# Binding a helical face of a sigma-70 factor with an antibody Fv: a design review

The target is a sigma-70 family RNA polymerase sigma factor from Cytobacillus oceanisediminis, shown here as a sequence that may be only one domain. The site is mostly helical, and it poses two problems at once. Greasy and aromatic side chains (F4, I37, W40, L45, F56, I60) call for close-fitting, nonpolar partners. Between and beside them sit charges of both signs: R38, K64 and K71 are basic, while E41, D67 and E68 are acidic. A binder has to cover the first group without setting like charges against the second.

The binder is an antibody Fv. Its heavy chain faces F4, I37 and W40, its light chain faces F56, I60 and the charged helix residues, and both chains reach L45. No experiment stands behind what follows: the structures and the effects on binding are all model predictions.

Target sequence: MESFEQVAAQYEPMIHQIIRSLSIYKNQEEYFQIALIRLWEAWNLFDHTQGKFLTFAYTIVKQKLIDELRKTRMQKNSTCHPE

Starting binder, heavy and light chains: VH: EVQLQESGPSLVKPSQTLSLTCSVTGDSITSNGWSWIRKFPGNKLEYMGYITFSGITYYHPSLKSRISITRDTSKNQYYLQLNSVTTEDTATYYCASMSGAVWGAGTTVTVSS VL: DIVLTQSPATLSVTPGDSVSLSCRASQSVNNILHWYQQKSHESPRLLIKYAKTLSSGIPSRFSGSGSGTDFTLSINSVETEDFGMYFCQQGNDLPYTFGGGTKLEIK

Backbone model:
Amino acid sequence: MESFEQVAAQYEPMIHQIIRSLSIYKNQEEYFQIALIRLWEAWNLFDHTQGKFLTFAYTIVKQKLIDELRKTRMQKNSTCHPE
Amino acid sequence: EVQLQESGPSLVKPSQTLSLTCSVTGDSITSNGWSWIRKFPGNKLEYMGYITFSGITYYHPSLKSRISITRDTSKNQYYLQLNSVTTEDTATYYCASMSGAVWGAGTTVTVSS
Amino acid sequence: DIVLTQSPATLSVTPGDSVSLSCRASQSVNNILHWYQQKSHESPRLLIKYAKTLSSGIPSRFSGSGSGTDFTLSINSVETEDFGMYFCQQGNDLPYTFGGGTKLEIK
């Protein structure tokens, strides 16, 4: 059985790629930890007999980081009134 | 096979601290994330929080001032502490793997004078 | 917090009937919606993960569908062991939340 540490090492390049693709320059360690949590949730629930975990994991990790970015943006924009 | 078992008091007085233990067998506590979930009378479930494989914790905002989740890797256990309990904390408490794939049997805690 | 609204609250059926249980989220949870069964005096059991995927050991008469805000659990030809509570749970946004449940009971 693979430990999470082994799984994390295998998919760490994918997480770094997603962070770069979303232009996340600040708080990278915080976003990395968020991604690891989502990856672990997926790893534990994914039916590994059903094919490609990489494709599944990429999608849900990227979506999570997009959602986190949106939350940060909404917090900063909540005091602005559009013209 | 991973198994979880809750242990602790079944009766706690108001204003005291509720302390529960989850014993994990069949897996190392550091190879997974672990949650506490409670079910109130009336079948309402609340996700209280978790501790990750790396020791990072999350707590439900309504509990954040009163809750603590910790672990002891040498005993392969993780813990719930809930301070300043009221009768509204009466519930069945479950430990579970963070994914929800494995649950303990649950332990019913009544908060009463 | 994301509110999950399950309907109906109670569903009375005869074994052999096919049923659908609804879960509606107050905002999108993408596909990170899970279904649990809880029988009397038991802990919850994971049935469906990520809206559509059967958990290990779950009979094929169970199926899930939906994405975003509207989700359905279907049971094709209910069996006597299927009676109990059914909960949906979203794992998309913290705090993770559960629906109020649907009770499946014998008519």

Residues are numbered sequentially along each chain, not by an antibody scheme. "The parent sequence" means the best design so far, and each round's changes are made on it.

## Round 1: light-chain Y50W and N92L

In comparison to the parent sequence, the binder carrying Y50W in CDR-L2 and N92L in CDR-L3 shows a large predicted loss of affinity, so the parent stays. Light-chain Y50 hydrogen-bonds to the backbone of target A42 and packs against L45, F56 and I60. N92 uses its own backbone to reach R38 and K64. The model finds no reliable arrangement for the double variant, so its new contacts are unknown. Tryptophan's extra bulk may not fit where tyrosine did, but the two changes cannot be separated.

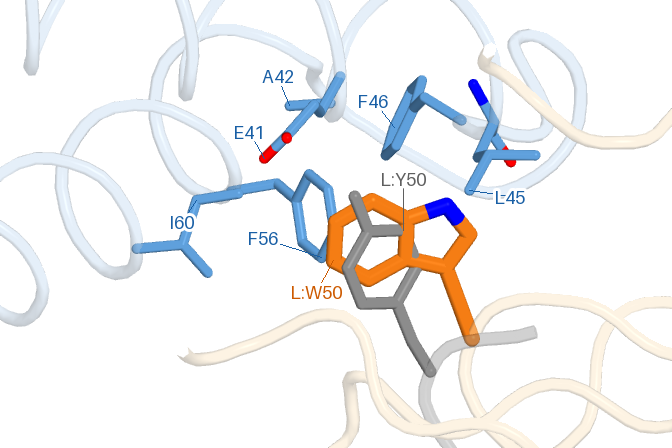
Light-chain Y50W, with the old side chain in gray, the new one in orange and target residues, including A42, L45, F56 and I60, in blue. The close-ups each come from a single predicted structure, whose polar contacts are dashed; some don't hold up in repeat predictions, and the text doesn't count them.

## Round 2: heavy-chain N32H

If N32H is made in CDR-H1, binding to the target is predicted to be much poorer, and the parent is kept. Heavy-chain N32 hydrogen-bonds to target W40. With histidine there, the predicted complex is no longer dependable. This change stands alone, so the loss belongs to it; probably the larger ring cannot take over asparagine's compact, polar role.

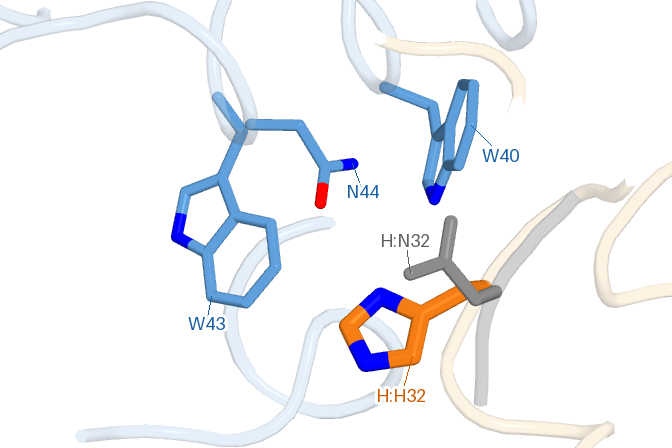
Heavy-chain N32H beside target residues W40, W43 and N44.

## Round 3: heavy-chain N32Y

Probably, N32Y leaves the binder binding the target much less tightly, by the model's prediction, and the parent is unchanged. The same hydrogen bond to W40 is at stake, and again the model cannot place the variant with confidence. Tyrosine is aromatic and can still hydrogen-bond, yet that does not rescue it. As with histidine, size is the likely obstacle.

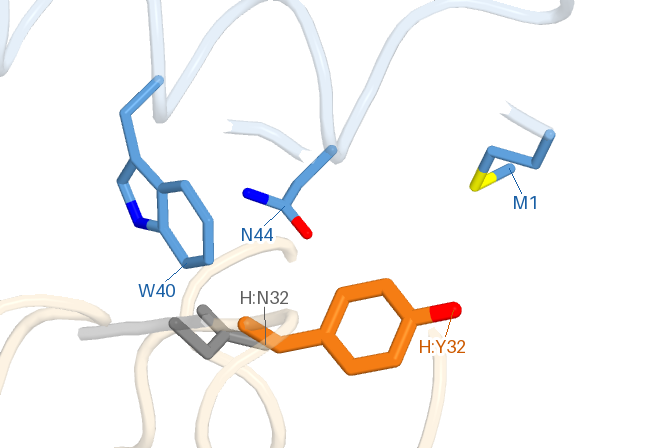
Heavy-chain N32Y beside target residues M1, W40 and N44.

## Round 4: heavy-chain F53G

After F53G in CDR-H2, the binder is predicted to bind far more loosely; the parent stays in place. Heavy-chain F53 packs against target F4 and W40, an aromatic pair. Glycine has no side chain to offer them, and the predicted pose becomes unreliable. The loss of that nonpolar surface is the likely reason, and no other change clouds the reading.

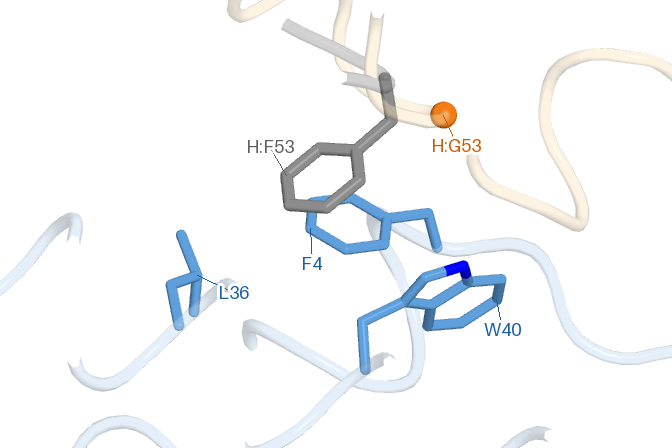
Heavy-chain F53G beside target residues F4, L36 and W40.

## Round 5: heavy-chain S31P and S99K, light-chain Y50L and Y96T

Following S31P, S99K, Y50L and Y96T, the target is predicted to be bound much worse than by the parent sequence, which is retained. In the parent, heavy-chain S31 makes only slight contact with W40, and S99 in CDR-H3 packs against L45. Light-chain Y50 holds the A42 backbone and the L45, F56 and I60 patch, while Y96 in CDR-L3 hydrogen-bonds to E41. No trustworthy pose emerges for the variant. Y50L and Y96T both remove aromatic rings, a plausible cost, but four changes at once leave the blame unassigned.

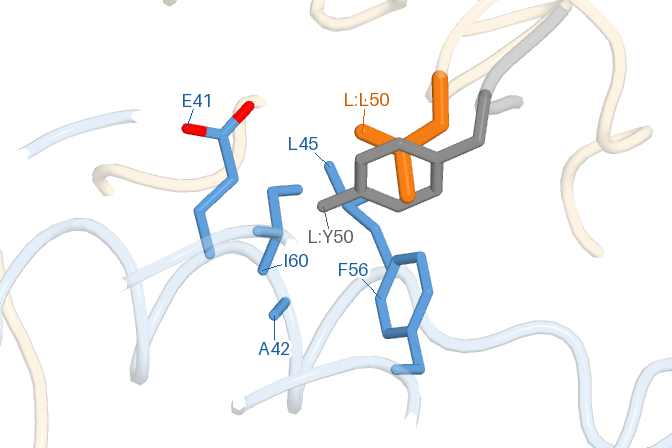
Light-chain Y50L beside target residues E41, A42, L45, F56 and I60.

## Round 6: heavy-chain S31I, F53L and S54R, light-chain Y50R

Shown here is the binder carrying S31I, F53L, S54R and Y50R, which is predicted to fall far short of the parent sequence in binding the target. The parent goes forward. Heavy-chain S54 has no steady contact to lose, and S31 has little. F53 and light-chain Y50 have more: one packs on F4 and W40, the other on L45, F56 and I60. Arginine's charge suits that second, nonpolar patch poorly, which may contribute. The model gives no firm pose, and the changes are not tested apart.

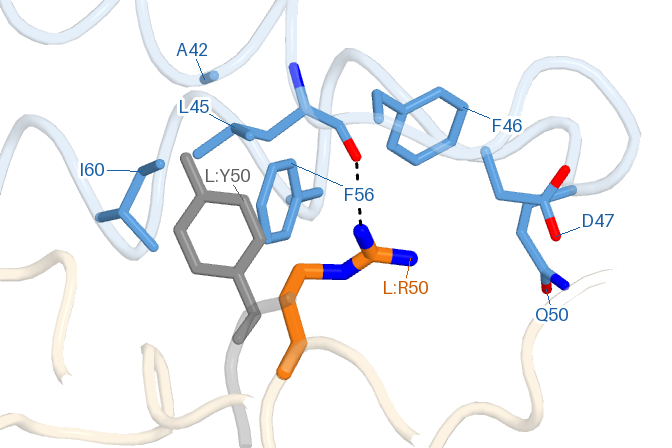
Light-chain Y50R beside target residues that include A42, L45, F56 and I60.

## Round 7: light-chain G91Q and N92F

In comparison to the parent sequence, the binder carrying G91Q and N92F, neighbors in CDR-L3, shows a large predicted loss of affinity. The parent is kept. Both residues work through their backbones: G91 hydrogen-bonds to R38, and N92 to R38 and K64. Either substitution could in principle leave such bonds intact, but the variant has no dependable pose. Two bulkier side chains may disturb the loop; which matters more is unknown.

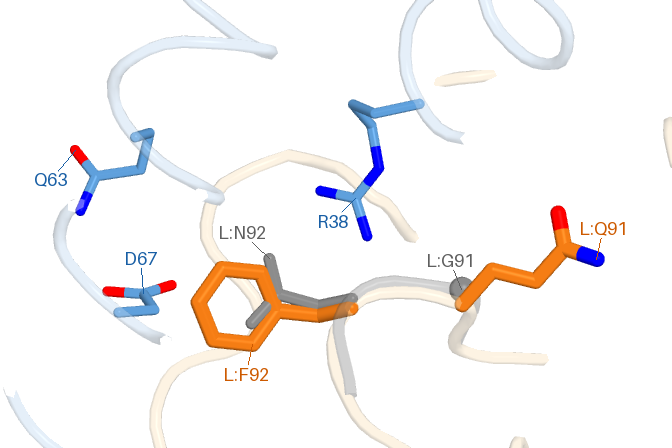
Light-chain G91Q and N92F, laid onto the earlier design's pose, near target residues R38, Q63 and D67.

## Round 8: light-chain G91Y

If G91Y is made, binding to the target is predicted to be poorer, a plain loss, and the parent stands. Here the pose is readable. Y91 keeps the backbone hydrogen bond to R38, so that bond is not what fails. Elsewhere, light-chain N30 loses its packing on Q63 and Y50 its packing on I60, while heavy-chain Y50 gains I37 and light-chain H34 gains L45. Tyrosine's bulk may be shifting its neighbors.

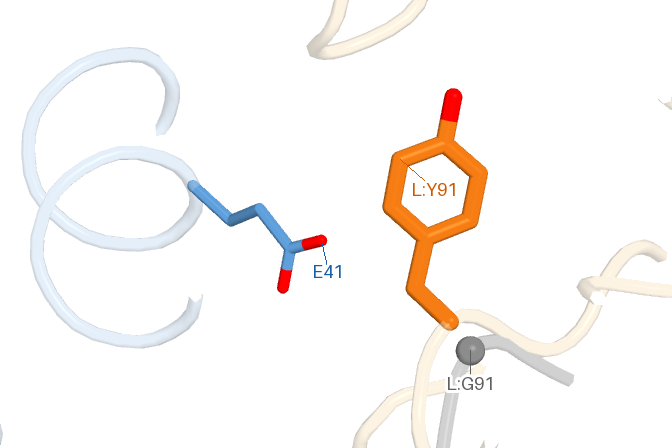
Light-chain G91Y beside target residue E41.

## Round 9: heavy-chain G33I and I56T

Probably, G33I in CDR-H1 with I56T in CDR-H2 leaves the binder binding the target more tightly, a plain predicted gain. Both changes carry forward into a new parent. Heavy-chain G33 only grazes W40, whereas I33 packs against it. I56 has slight contact with Q33, and T56 has no steady contact. M98 gains I37, while F53 gives up W40 but not F4. The added nonpolar surface on W40 is the likeliest source of the gain, though the pair is not split.

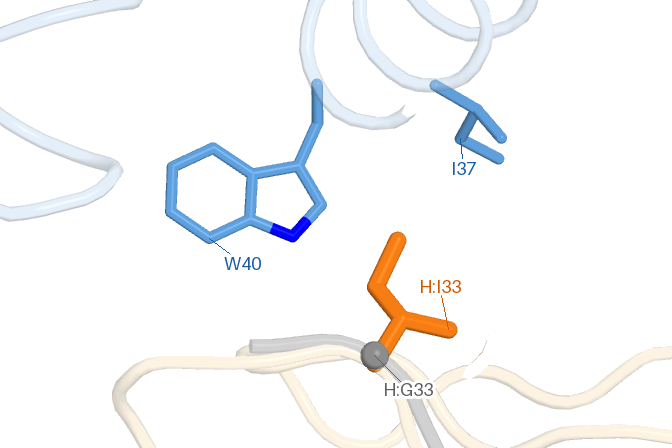
Heavy-chain G33I beside target residues I37 and W40.

## Round 10: light-chain K49S and Y50W

After K49S and Y50W, the binder is predicted to bind far more loosely, and the round 9 parent remains. Light-chain K49, a framework residue, hydrogen-bonds to the backbone of L45 and also packs on that residue. Y50 packs on L45, F56 and I60. The variant's pose is not reliable. Serine is too short to replace lysine's reach, a possible cause, but Y50W changes alongside it.

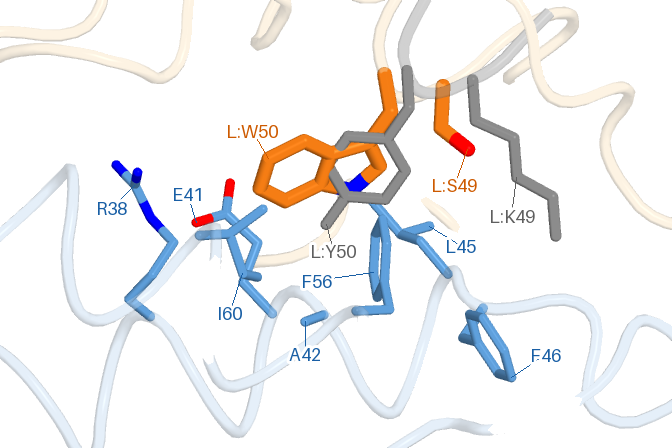
Light-chain K49S and Y50W beside target residues that include L45, F56 and I60.

## Round 11: light-chain N30D

Following N30D in CDR-L1, the target is predicted to be bound much worse than by the parent sequence, which is kept. Light-chain N30 packs on Q63 and lies near D67. Aspartate is almost the same size as asparagine but negatively charged, so repulsion from D67 is the natural suspect. The model settles on no firm pose, and this single change accounts for the whole drop.

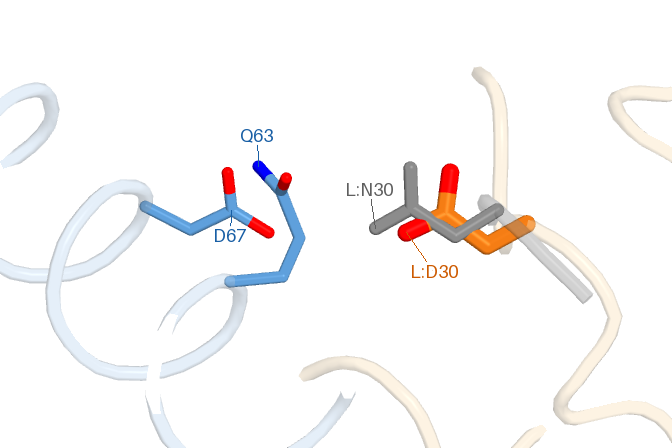
Light-chain N30D beside target residues Q63 and D67.

## Round 12: heavy-chain I33F and F53E, light-chain Y50F and D93W

Shown here is the binder carrying I33F, F53E, Y50F and D93W, which is predicted to do far worse than the parent sequence in binding the target. The parent is unchanged. Oddly, the contacts look well populated. Heavy-chain F33 reaches F4, I37 and W40, E53 stays against F4, and light-chain F50 keeps L45, F56 and I60. Light-chain N92 gains hydrogen bonds to R38 and D67. W93 packs on D67 and K71 but gives up D93's salt bridge with K71. That lost charge pair may hurt, yet the contacts do not explain so large a drop.

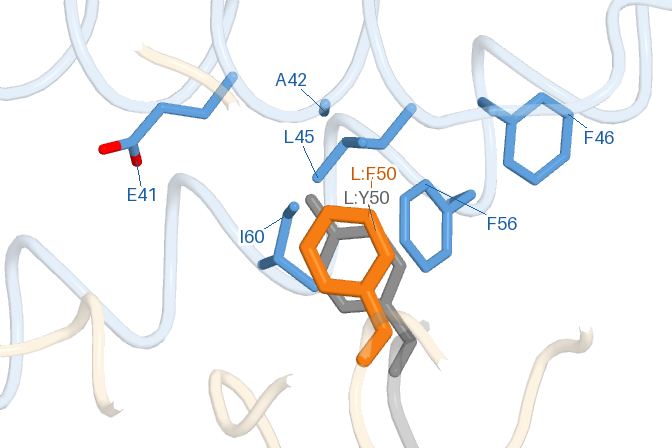
Light-chain Y50F beside target residues that include A42, L45, F56 and I60.

## Round 13: heavy-chain Y50K and F53M

In comparison to the parent sequence, the binder carrying Y50K and F53M, both in CDR-H2, shows a large predicted loss of affinity, and the parent stays. Heavy-chain Y50 makes light contact with I37, and F53 packs on F4. Methionine is nonpolar but not aromatic, and lysine brings charge toward a greasy residue. Either could matter; without a dependable pose, neither can be singled out.

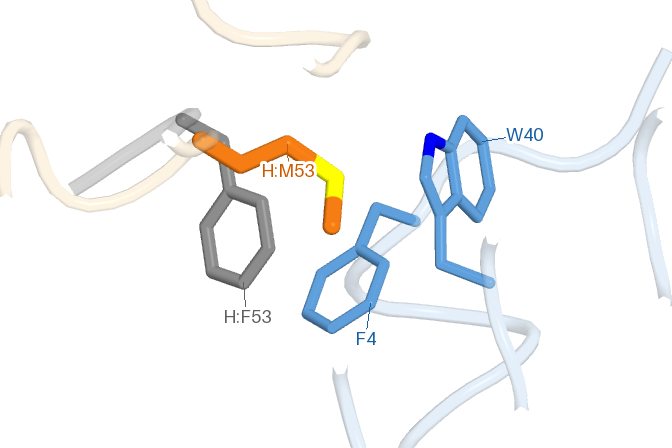
Heavy-chain F53M, laid onto the earlier design's pose, near target residues F4 and W40.

## Round 14: heavy-chain Y50F and F53D

If Y50F and F53D are made, binding to the target is predicted to be much poorer, so the parent is retained. The same two heavy-chain positions change, and again the modelled complex is unreliable. Y50F is a mild substitution that keeps the ring. F53D puts a charge where a ring met F4, which is the more probable problem, though the pair is not separated.

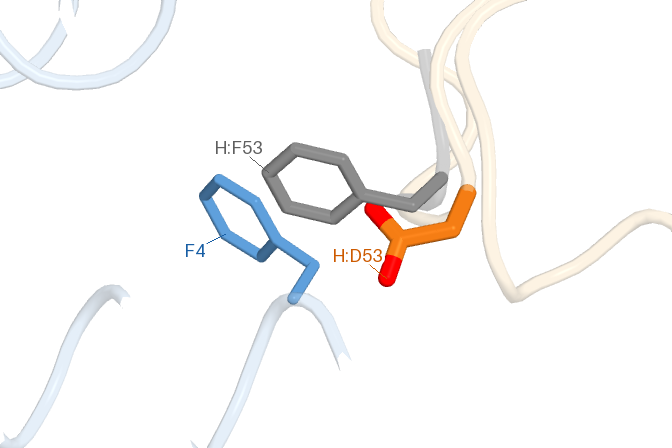
Heavy-chain F53D, laid onto the earlier design's pose, near target residue F4.

## Round 15: heavy-chain S31P, N32D, F53A and S99D

Probably, S31P, N32D, F53A and S99D leave the binder binding the target much less tightly, again as a prediction, and the parent is kept. Heavy-chain N32 hydrogen-bonds to W40 and packs on it, F53 covers F4, S99 packs on L45, and S31 makes slight contact with F4 and W40. The variant yields no firm pose. Trimming F53 to alanine sheds nonpolar surface, one likely cost among four changes.

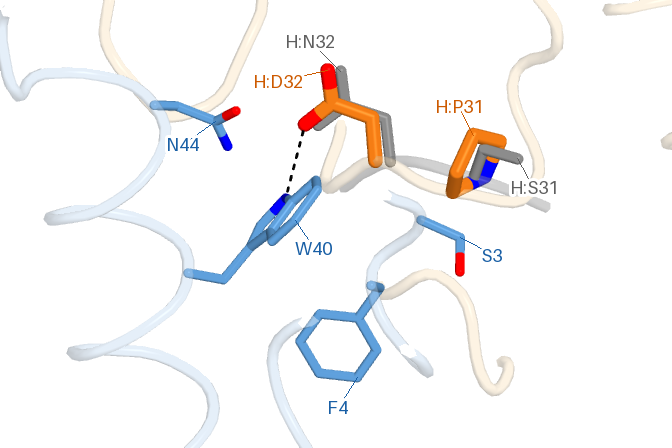
Heavy-chain S31P and N32D beside target residues S3, F4, W40 and N44.

## Round 16: heavy-chain A101L

After A101L in CDR-H3, the binder is predicted to bind more tightly, a plain gain, and L101 joins the parent. Heavy-chain A101 has no steady contact with the target; L101 packs on N44 and L45. Light-chain N92 loses its backbone hydrogen bond to K64, evidently a bearable price. Since this change is alone, the gain is its own, probably through the larger nonpolar side chain meeting L45.

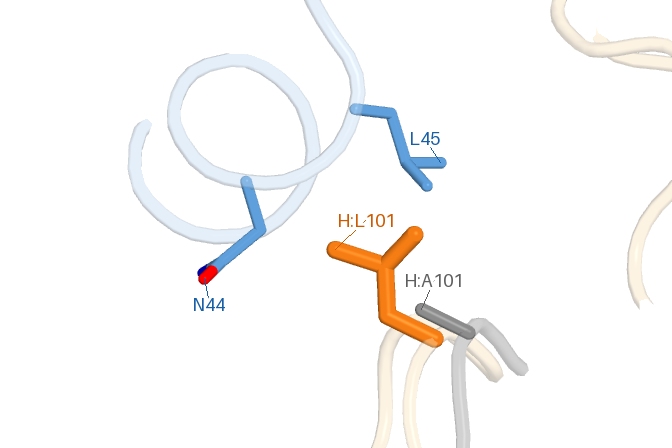
Heavy-chain A101L beside target residues N44 and L45.

## Round 17: heavy-chain S99V

Following S99V, the target is predicted to be bound about as well as by the parent sequence, which goes forward without it. Heavy-chain S99 packs on L45, while V99 makes only slight contact with E41 and L45. T52 gains I37, and M98 trades I37 for N44. L101 lets go of N44. These small exchanges appear to balance.

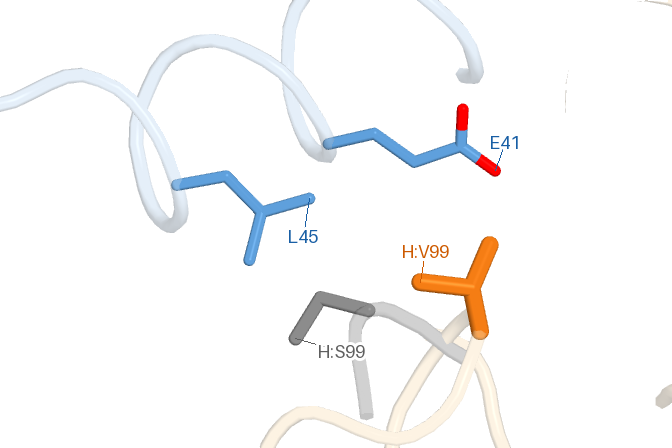
Heavy-chain S99V, with the old binder laid onto the new pose, near target residues E41 and L45.

## Round 18: heavy-chain T57I and S99V, light-chain T53S and N92D

Shown here is the binder carrying T57I, S99V, T53S and N92D, which is predicted to outperform the parent sequence in binding the target, a plain gain. All four changes are adopted. Light-chain D92 keeps the backbone bond to R38, regains the one to K64 and adds a salt bridge with R38, though it also lies near the like-charged D67. Heavy-chain I57 touches nothing steadily, and light-chain S53 only grazes D47. S99V is neutral by itself on this same parent, so the new charge pair is a reasonable, unproven explanation.

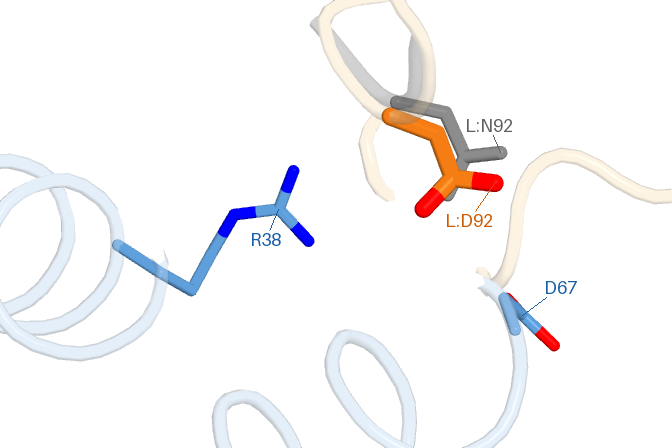
Light-chain N92D beside target residues R38 and D67.

## The overall best design

The round 18 binder is the best overall, with a large predicted improvement over the starting design. It carries heavy-chain G33I, I56T, T57I, S99V and A101L, and light-chain T53S and N92D.

Final binder, heavy and light chains: VH: EVQLQESGPSLVKPSQTLSLTCSVTGDSITSNIWSWIRKFPGNKLEYMGYITFSGTIYYHPSLKSRISITRDTSKNQYYLQLNSVTTEDTATYYCASMVGLVWGAGTTVTVSS VL: DIVLTQSPATLSVTPGDSVSLSCRASQSVNNILHWYQQKSHESPRLLIKYAKSLSSGIPSRFSGSGSGTDFTLSINSVETEDFGMYFCQQGDDLPYTFGGGTKLEIK

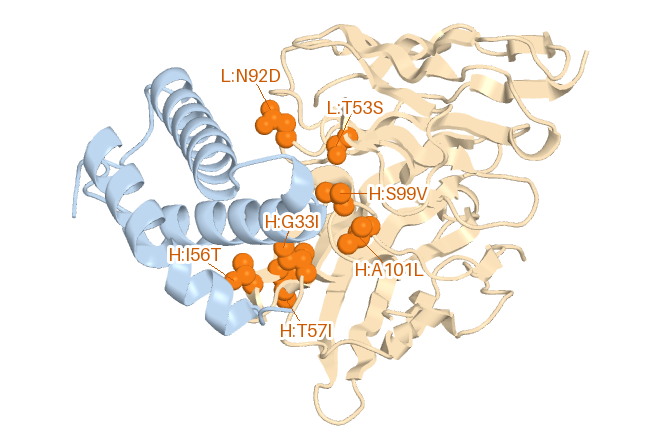
The whole final complex, with the target in pale blue, the binder in pale orange and side chains that differ from the start as orange spheres.

## What this target wants from a binder

On the heavy chain, the predictions favor nonpolar cover for F4, I37, W40 and L45. Position 53 wants phenylalanine: glycine alone is very costly, and leucine, methionine, alanine, aspartate and glutamate appear only in losing combinations. Position 32 wants asparagine, since histidine and tyrosine each fail alone. Isoleucine at 33 is favored, though it arrived with I56T. Leucine at 101 has the clearest support, as a predicted gain from one change.

On the light chain, Y50 is best left alone: tryptophan, leucine, arginine and phenylalanine all sit in losing sets, though none was tested singly. K49, which holds L45, also looks worth keeping, on thinner evidence. G91 should stay small.

Charge needs placing residue by residue. An acid at light-chain 92 can pair with R38, and D93 pairs with K71 and, in the final model, K64. An acid at light-chain 30, near D67, is strongly disfavored. What the predictions say to avoid, then, is a negative charge near D67 without a basic partner, a charge or a bare backbone where F53 meets F4, and added bulk at heavy-chain 32 or light-chain 91.